# Editing a minibinder against an ABM domain-containing protein

Target, an ABM domain-containing protein: MFGTIAKMKFKPGSVEKMQASMKEFEGRQVKGFLFNTVYRSQADPDEVWLVIGFEDEASYRANADNPETDRMARQMQEMMVAPPEWHDGEIVSMQRAEDRART

Starting minibinder: SEEAEESAERLEEEREELREALENGASEEEIREAFRDLQEAMVDFLKDNGYPKRMLRFMEYEPEDDIFLEYAEALLDYAEELMDRYEERKRRQ

Modelled complex:
């Protein structure tokens, strides 16, 4: 598993617009996509942390050529006051409460 | 590693040029040119250091409105962070 944690800074009041943009991409089929979790910083309500996971690094990198990813990026750029800061890495462990309940 | 070192040196040079343009009150046209040059150096740096193409797409964006100067300073800060990560990685080797 491979993915990123991205720090993003938005114009005041734009996080709600960012959420609307993400809903537009909900249900979209992306090869190797596993999960997407978004945090809103408690210290700065205009700072967001995006956590994305893919099955492997190849599927993560192949997503870069996806036209829908490019359209989403363009929509978000106009709401942001800084370029995103990406922190790519291997996902070495992931656990969910429902996984434990099922076993 | 020679390619990564060369692109890192260029990144540092272009950071300095944009910083100087901002500090010296250069014309907006001159600041935007330095901004684009920094974006190009960042693209080369990201490619040479194995970053995914997904990140490069944000290096093509140039704000046209009044947030441009704030965005340009944020790009400088991000370039400095990338250099810090590169230097830390080098020390661990």
């Amino acid at each position: 598993m491979f993915g990123t944690i991205a720090k993003m800074k938005f114009k005041p009041g734009s996080v709600e617009k960012m959420q609307a943009s993400m809903k537009e991409f909900e249900g979209r089929q992306v090869k190797g996509f596993l999960f997407n979790t978004v945090y809103r910083s408690q210290a700065d309500p205009d700072e967001v942390w995006l956590v994305i996971g893919f099955e492997d690094e190849a599927s993560y990198r192949a997503n870069a050529d996806n036209p829908e990813t490019d359209r989403m990026a363009r929509q978000m750029q106009e709401m942001m006051v800084a370029p995103p800061e990406w922190h790519d890495g291997e996902i070495v462990s992931m656990q969910r409460a429902e996984d434990r309940a099922r076993t | 590693s020679e390619e990564a070192e060369e692109s890192a040196e260029r990144l540092e040079e272009e950071r300095e040029e944009l910083r100087e343009a901002l500090e010296n009150g250069a014309s907006e046209e001159e600041i935007r040119e330095a901004f684009r040059d920094l974006q190009e150096a960042m693209v080369d740096f990201l490619k040479d250091n194995g970053y995914p193409k997904r990140m490069l797409r944000f290096m093509e964006y140039e704000p046209e409105d009044d947030i441009f100067l704030e965005y340009a300073e944020a790009l400088l800060d991000y370039a400095e962070e990338l250099m810090d990560r590169y230097e830390e990685r080098k020390r661990r080797q």

All structures and binding outcomes here were computed, and none was tested by experiment.

## 1. F58M/Y61L

With F58M/Y61L applied, predicted binding rose sharply, and this variant became the baseline. In the binder's third helix, Met58 kept phenylalanine's contacts with target Ala73, Pro84 and Trp86 but traded Gln77 for Met76. Loop residue Leu61 still lay against target Gln77, while binder Tyr51 gained contacts with target Trp86 and Asp88. Slimmer, more flexible side chains may have let the binder settle better, though neither edit was tested alone.

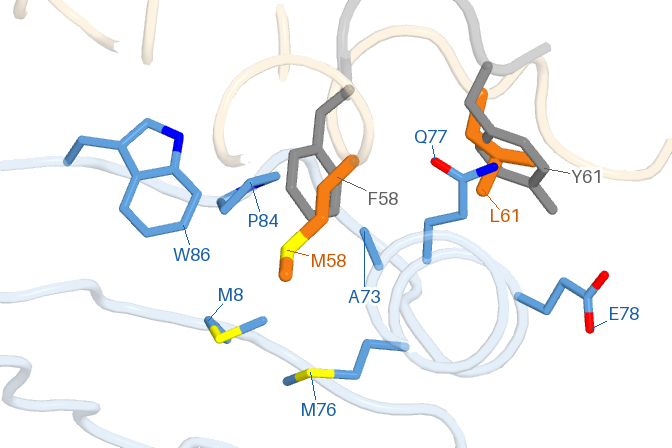
F58M/Y61L near target Ala73, Met76, Gln77 and Trp86, with old side chains gray, new ones orange and target residues blue. The close-ups each come from a single predicted structure, whose polar contacts are dashed; the discussion ignores those that don't recur across predictions.

## 2. Y51E/K53H

Once Y51E/K53H was in the sequence, predicted affinity was far lower, and the baseline stood. No reliable complex emerged. Binder Tyr51 had touched target Trp86 and hydrogen-bonded to Asp88, which a glutamate would probably repel. Binder Lys53 had bonded to target Asn63 through its backbone, leaving histidine's part unclear.

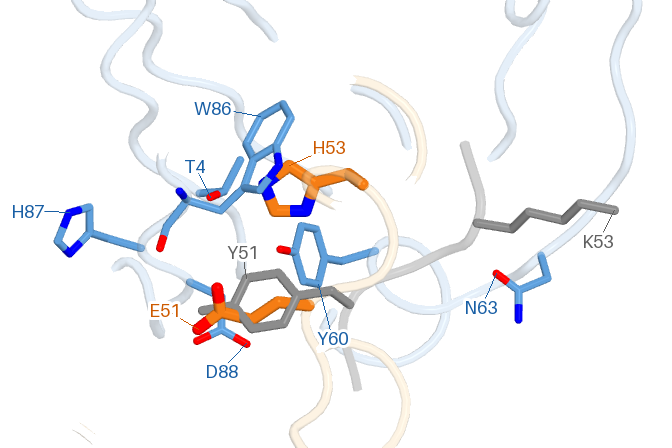
Y51E/K53H overlaid on the earlier pose, near target Asn63, Trp86 and Asp88.

## 3. Y71W/L75T

Scoring Y71W/L75T suggested much poorer binding, with no dependable pose, and the edits were dropped. On the binder's fourth helix, Tyr71 had covered the target's Val81–Pro83 loop, and Leu75 had met Pro83. Tryptophan may have crowded this nonpolar patch, while threonine offered it less hydrophobic surface.

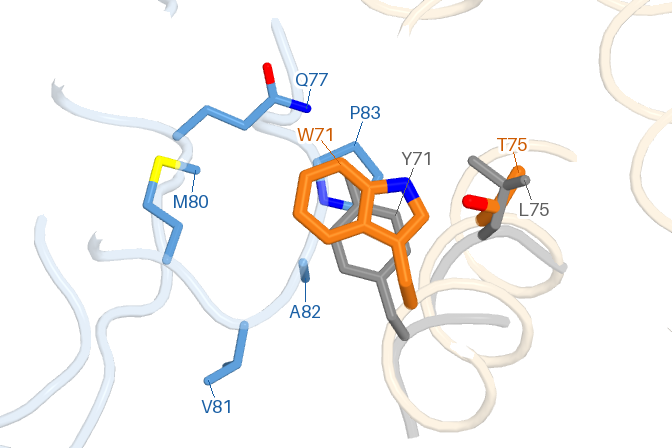
Y71W/L75T beside target Val81, Ala82 and Pro83.

## 4. M55H/L75M

When M55H/L75M was applied, predicted binding went up, giving a new baseline. Binder His55 lost methionine's contacts with target Thr4 and Tyr60, but stayed against Trp86 and hydrogen-bonded to Asp88 as binder Tyr51 let go of both. Met75 only grazed target Pro83, while binder Pro52 and Lys53 gained target Ala64 and Asp65. Histidine, both aromatic and a hydrogen-bond donor, plausibly suited neighboring tryptophan and aspartate, although the edits share the credit.

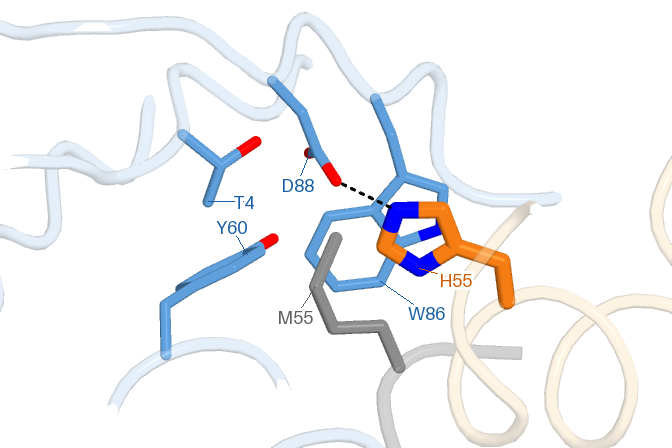
M55H among target Thr4, Tyr60, Trp86 and Asp88.

## 5. E70W/E81R

With E70W/E81R in place, modelled affinity was much lower, and the variant was discarded without a convincing pose. Binder Glu70 had rested on target Val81, where tryptophan may have been too bulky. Binder Glu81 had sat near target Glu85, so arginine looked attractive on charge, but any benefit failed to rescue the pair.

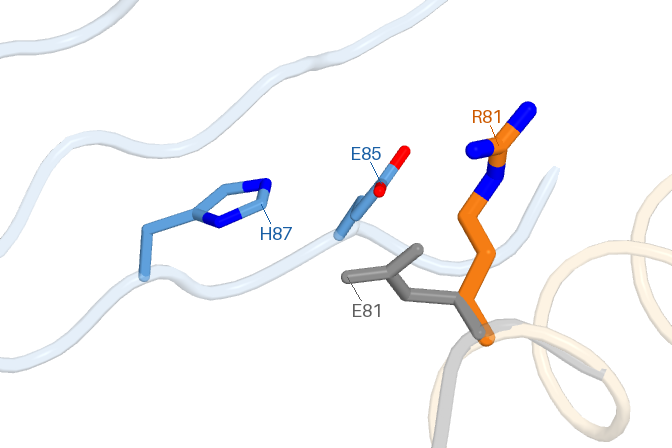
E81R superposed on the earlier pose, near target Glu85 and His87.

## 6. P52G/H55D

Scoring P52G/H55D pointed to far weaker binding, so the baseline held. Binder Pro52 had leaned on target Ala64, whereas Gly52 merely brushed Asp65. Asp55 lost histidine's hold on target Trp86 and Asp88. The binder shifted, its Arg54 leaving target Ala64 to pair with Asp88, close to the like-charged Arg61. A looser loop and repulsion between aspartates could both have contributed.

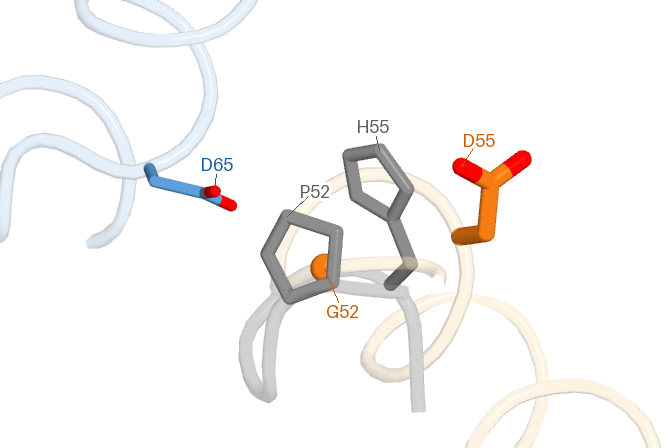
P52G/H55D near target Asp65, with the old binder overlaid on the new pose.

## 7. R57H/E60I

Applying R57H/E60I lowered predicted binding, and neither edit was kept. Binder Arg57 had formed a salt bridge with target Asp70 and hydrogen-bonded to Ala64's backbone. The shorter, mostly neutral histidine still bonded to Asp70 but lost the charge pairing and that reach. Ile60, replacing a residue with no lasting contact, bonded to target Gln77 through its backbone, apparently too little compensation.

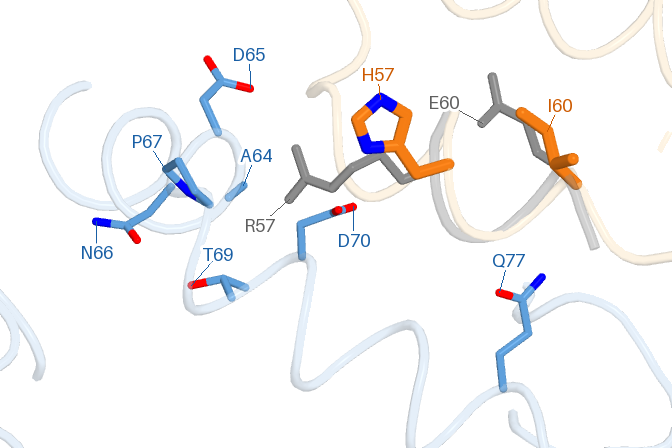
R57H/E60I near target Ala64, Asp70 and Gln77.

## 8. R57S/Y78M

Once R57S/Y78M was introduced, expected affinity was lower, leaving the baseline unchanged. Binder Ser57 likewise reduced the salt bridge with target Asp70 to a hydrogen bond. Met78 still touched target Glu85, but lacked the hydroxyl with which tyrosine had bonded to Trp86's backbone. Either loss could explain the decline.

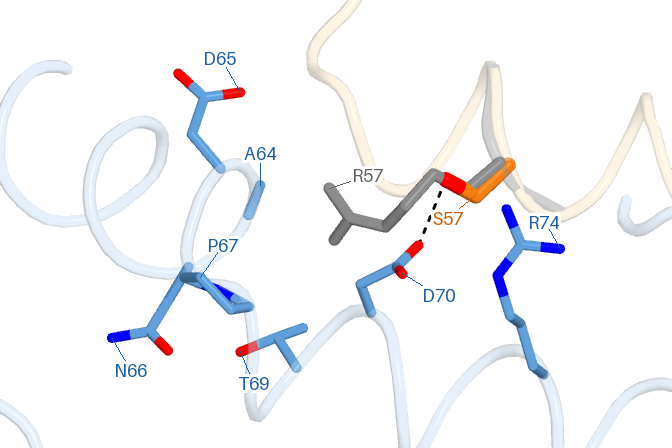
R57S near target Ala64 and Asp70.

## 9. H55L/R85W

Scoring H55L/R85W suggested much poorer binding, with no credible placement, and the pair was set aside. Leucine could not reproduce binder His55's hydrogen bond to target Asp88. Tryptophan removed the charge of binder Arg85, which had paired with target Glu85 and also bonded to His87 and Trp86's backbone. Both edits probably weakened the grip on this strand.

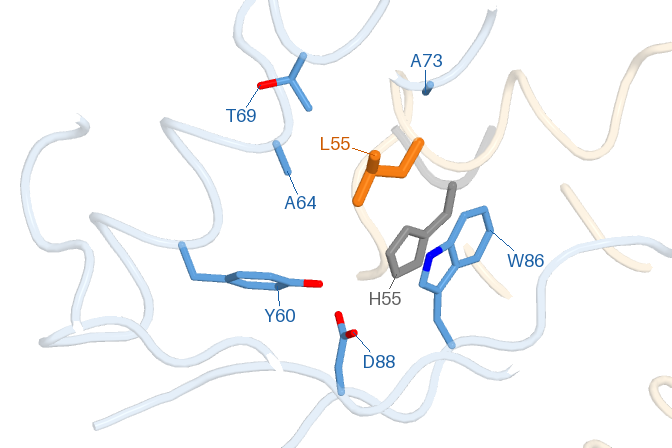
H55L near target Tyr60, Trp86 and Asp88.

## 10. E70R/Y71F

With E70R/Y71F applied, predicted binding fell steeply, and the baseline remained. Binder Glu70 and Tyr71 had both contacted target Val81, but the variant found no trustworthy pose. Phenylalanine preserved the ring, so the old contacts hardly explain this; the charge reversal or the missing hydroxyl may have mattered.

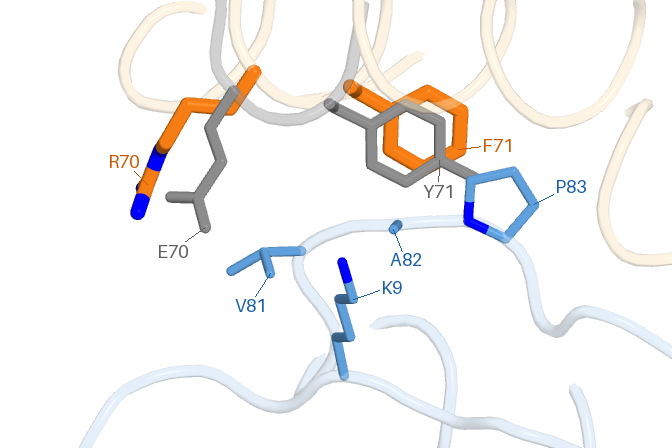
E70R/Y71F near target Lys9, Val81, Ala82 and Pro83.

## 11. R54T/L61Q

Once R54T/L61Q was present, computed affinity was lower, and the edits were not retained. Binder Thr54 stayed against target Ala64 and Trp86, adding a bond to Ala64's backbone but losing arginine's bond to Tyr60. Gln61 gained a hydrogen bond to target Gln77, while binder Pro52 left Ala64. The new bonds apparently did not offset the losses.

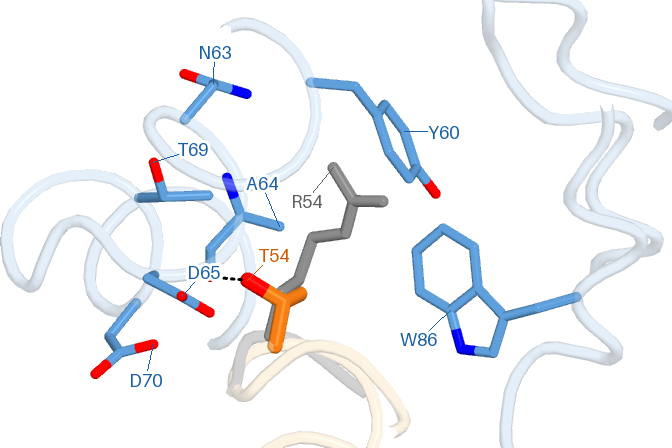
R54T near target Tyr60, Ala64 and Trp86.

## 12. H55M/M58F

Scoring H55M/M58F indicated poorer binding, so these reversions were dropped. Binder Met55 touched target Tyr60 and Trp86 but lost the bond to Asp88. Phe58 reached target Met72 and Met76 while leaving Gln77 and Pro84, and binder Pro52 and Lys53 released target Ala64 and Asp65. The more hydrophobic pair seemed to seat this helix less well.

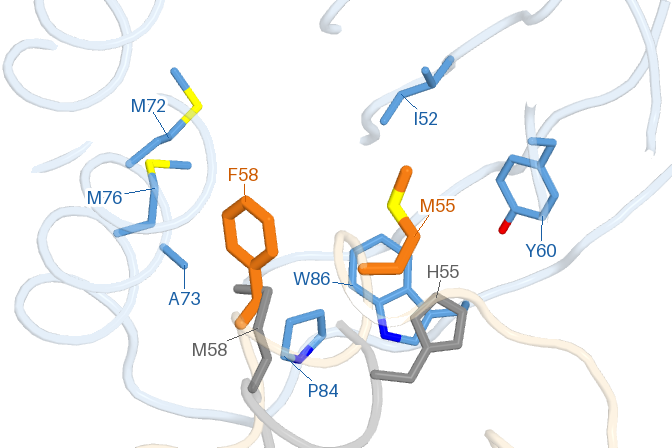
H55M/M58F among target Tyr60, Met72, Met76 and Trp86.

## 13. E17K/I67V

When E17K/I67V was applied, predicted binding improved, and this became the baseline. Position 17, in the binder's first helix, made no lasting target contact before or after. Loop residue Val67 kept isoleucine's contact with target Val81 and added Lys11. Binder Arg54, Leu61 and Glu62 gained contacts with target Tyr60, Ala73 and Gln77, respectively, as Met58 left Gln77. The smaller valine may have let the loop nestle closer, though an indirect effect of Lys17 remained possible.

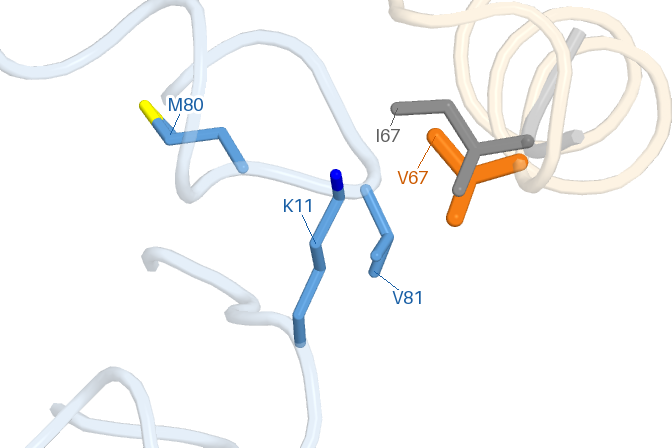
I67V beside target Lys11, Met80 and Val81.

## 14. R54K/Y78R

With R54K/Y78R in the sequence, predicted affinity was far lower, and the baseline stayed. Binder Lys54 kept the charge but lost target Tyr60 and the backbone bond with Ala64. Arg78 bonded to the backbone of target Pro83 and Pro84 instead of Trp86, and binder His55 lost target Asp88. Arginine's particular hydrogen-bonding geometry at 54 may have mattered beyond its charge.

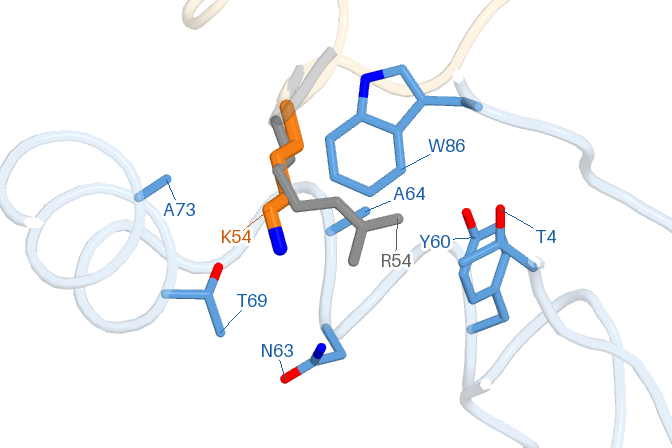
R54K near target Tyr60, Ala64 and Trp86.

## 15. R57E/E62Y

Scoring R57E/E62Y suggested far weaker binding, with no reliable complex, and neither edit survived. Binder Arg57 had engaged target Asp70, Thr69 and the backbone of Ala64 and Asn66; glutamate would bring like charge to Asp70 and could not donate those bonds. Binder Glu62 had met target Gln77 through its backbone, so tyrosine's effect was less clear.

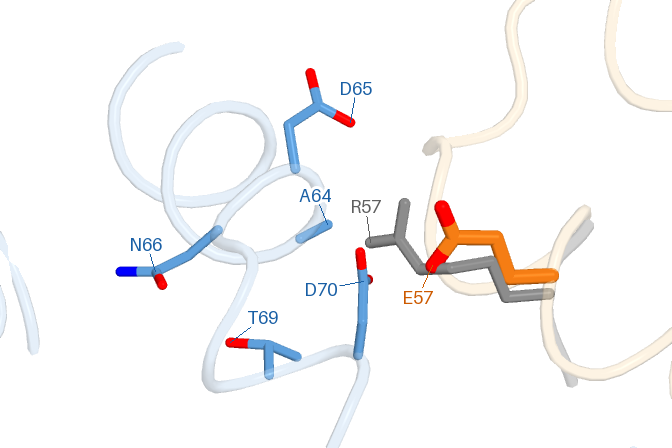
R57E near target Ala64, Asn66, Thr69 and Asp70.

## 16. H55V/L61Y

Applying H55V/L61Y sent predicted binding sharply down, and the baseline was retained. Binder Val55 touched target Trp86 but lost Asp88. Tyr61 stayed on target Gln77 and swapped Ala73 for Glu78, while binder Arg54 and Arg57 lost bonds to target Ala64 and Thr69. The larger ring may have nudged the binder out of register.

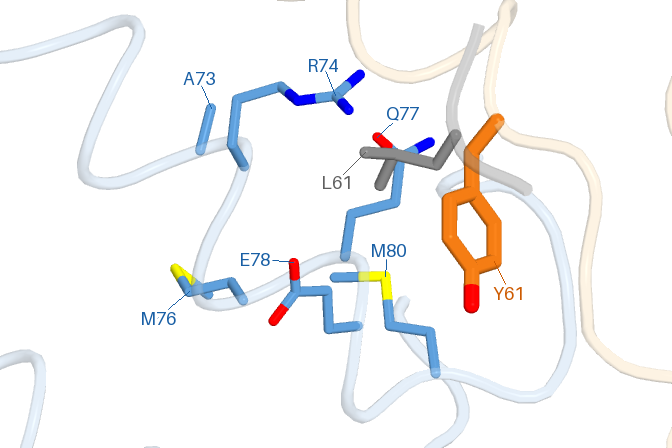
L61Y near target Ala73, Gln77 and Glu78.

## 17. K53A/H55Y

Once K53A/H55Y was in place, modelled affinity was much lower, and the variant was rejected. Binder Ala53 only skimmed target Asp65, which lysine had lain against and bonded through its backbone. Tyr55 kept target Trp86 but hydrogen-bonded to Tyr60 instead of Asp88, suggesting that a longer polar ring could not stand in for histidine.

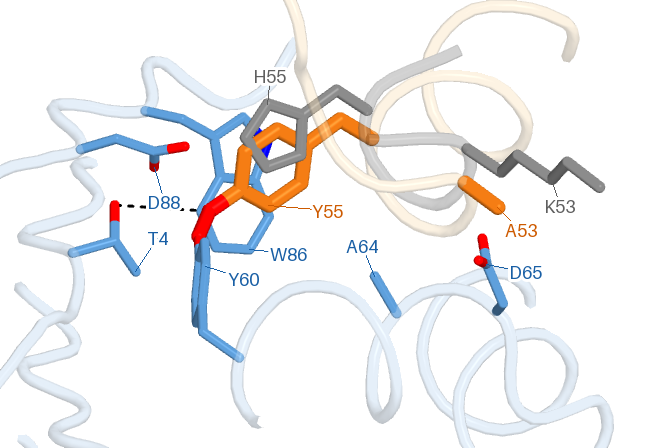
K53A/H55Y near target Tyr60, Asp65, Trp86 and Asp88.

## 18. M58V/Y71M

Scoring M58V/Y71M pointed to much poorer binding, with no dependable pose, and the baseline held. Binder Met58 had reached target Ala73, Met76, Pro84 and Trp86, a span valine was probably too short to cover. Methionine at 71 also removed the flat ring from the target's Val81–Pro83 loop.

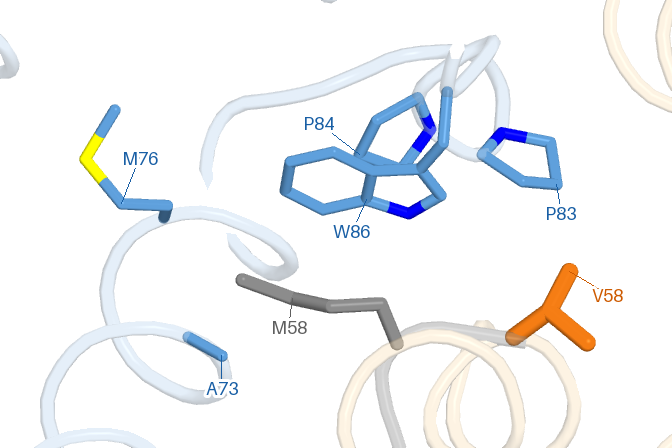
M58V among target Ala73, Met76, Pro84 and Trp86.

## What the target wants

Variant 13 was best overall, carrying E17K/M55H/F58M/Y61L/I67V/L75M, with a confidently modelled interface and far better predicted binding than the start.

Final sequence: SEEAEESAERLEEEREKLREALENGASEEEIREAFRDLQEAMVDFLKDNGYPKRHLRMMELEPEDDVFLEYAEAMLDYAEELMDRYEERKRRQ

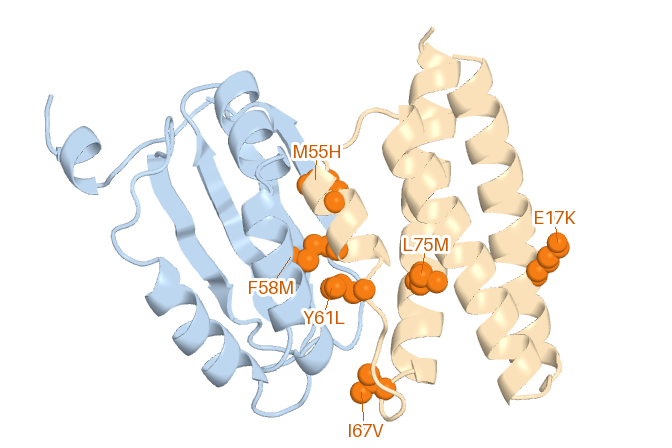
The final complex, with the target pale blue, the binder pale orange and side chains differing from the start as orange spheres.

The predictions favored a nonpolar center ringed by well-placed polar groups, although paired edits make each preference an inference. At the center, they favored flexible methionine at binder position 58, against target Ala73, Met76, Pro84 and Trp86, with leucine at 61. Binder Tyr71 covered the target's Val81–Pro83 loop, with Glu70 and a small Val67 beside it.

Around that center, they favored binder His55 for target Trp86 and Asp88, Arg54 for Tyr60 and Ala64, and Arg57 for Asp70. Binder Pro52 and Lys53 met target Ala64 and Asp65, while Tyr78 and Arg85 hydrogen-bonded to the backbone of target Trp86.

They disfavored acidic side chains facing target Asp70 or Asp88, a short or aromatic residue at binder 58, tyrosine at 61, and every replacement tried for binder His55, Glu70 and Tyr71. Even conservative swaps appeared in variants predicted to bind far worse, so preserving only a charge or a ring was no guarantee.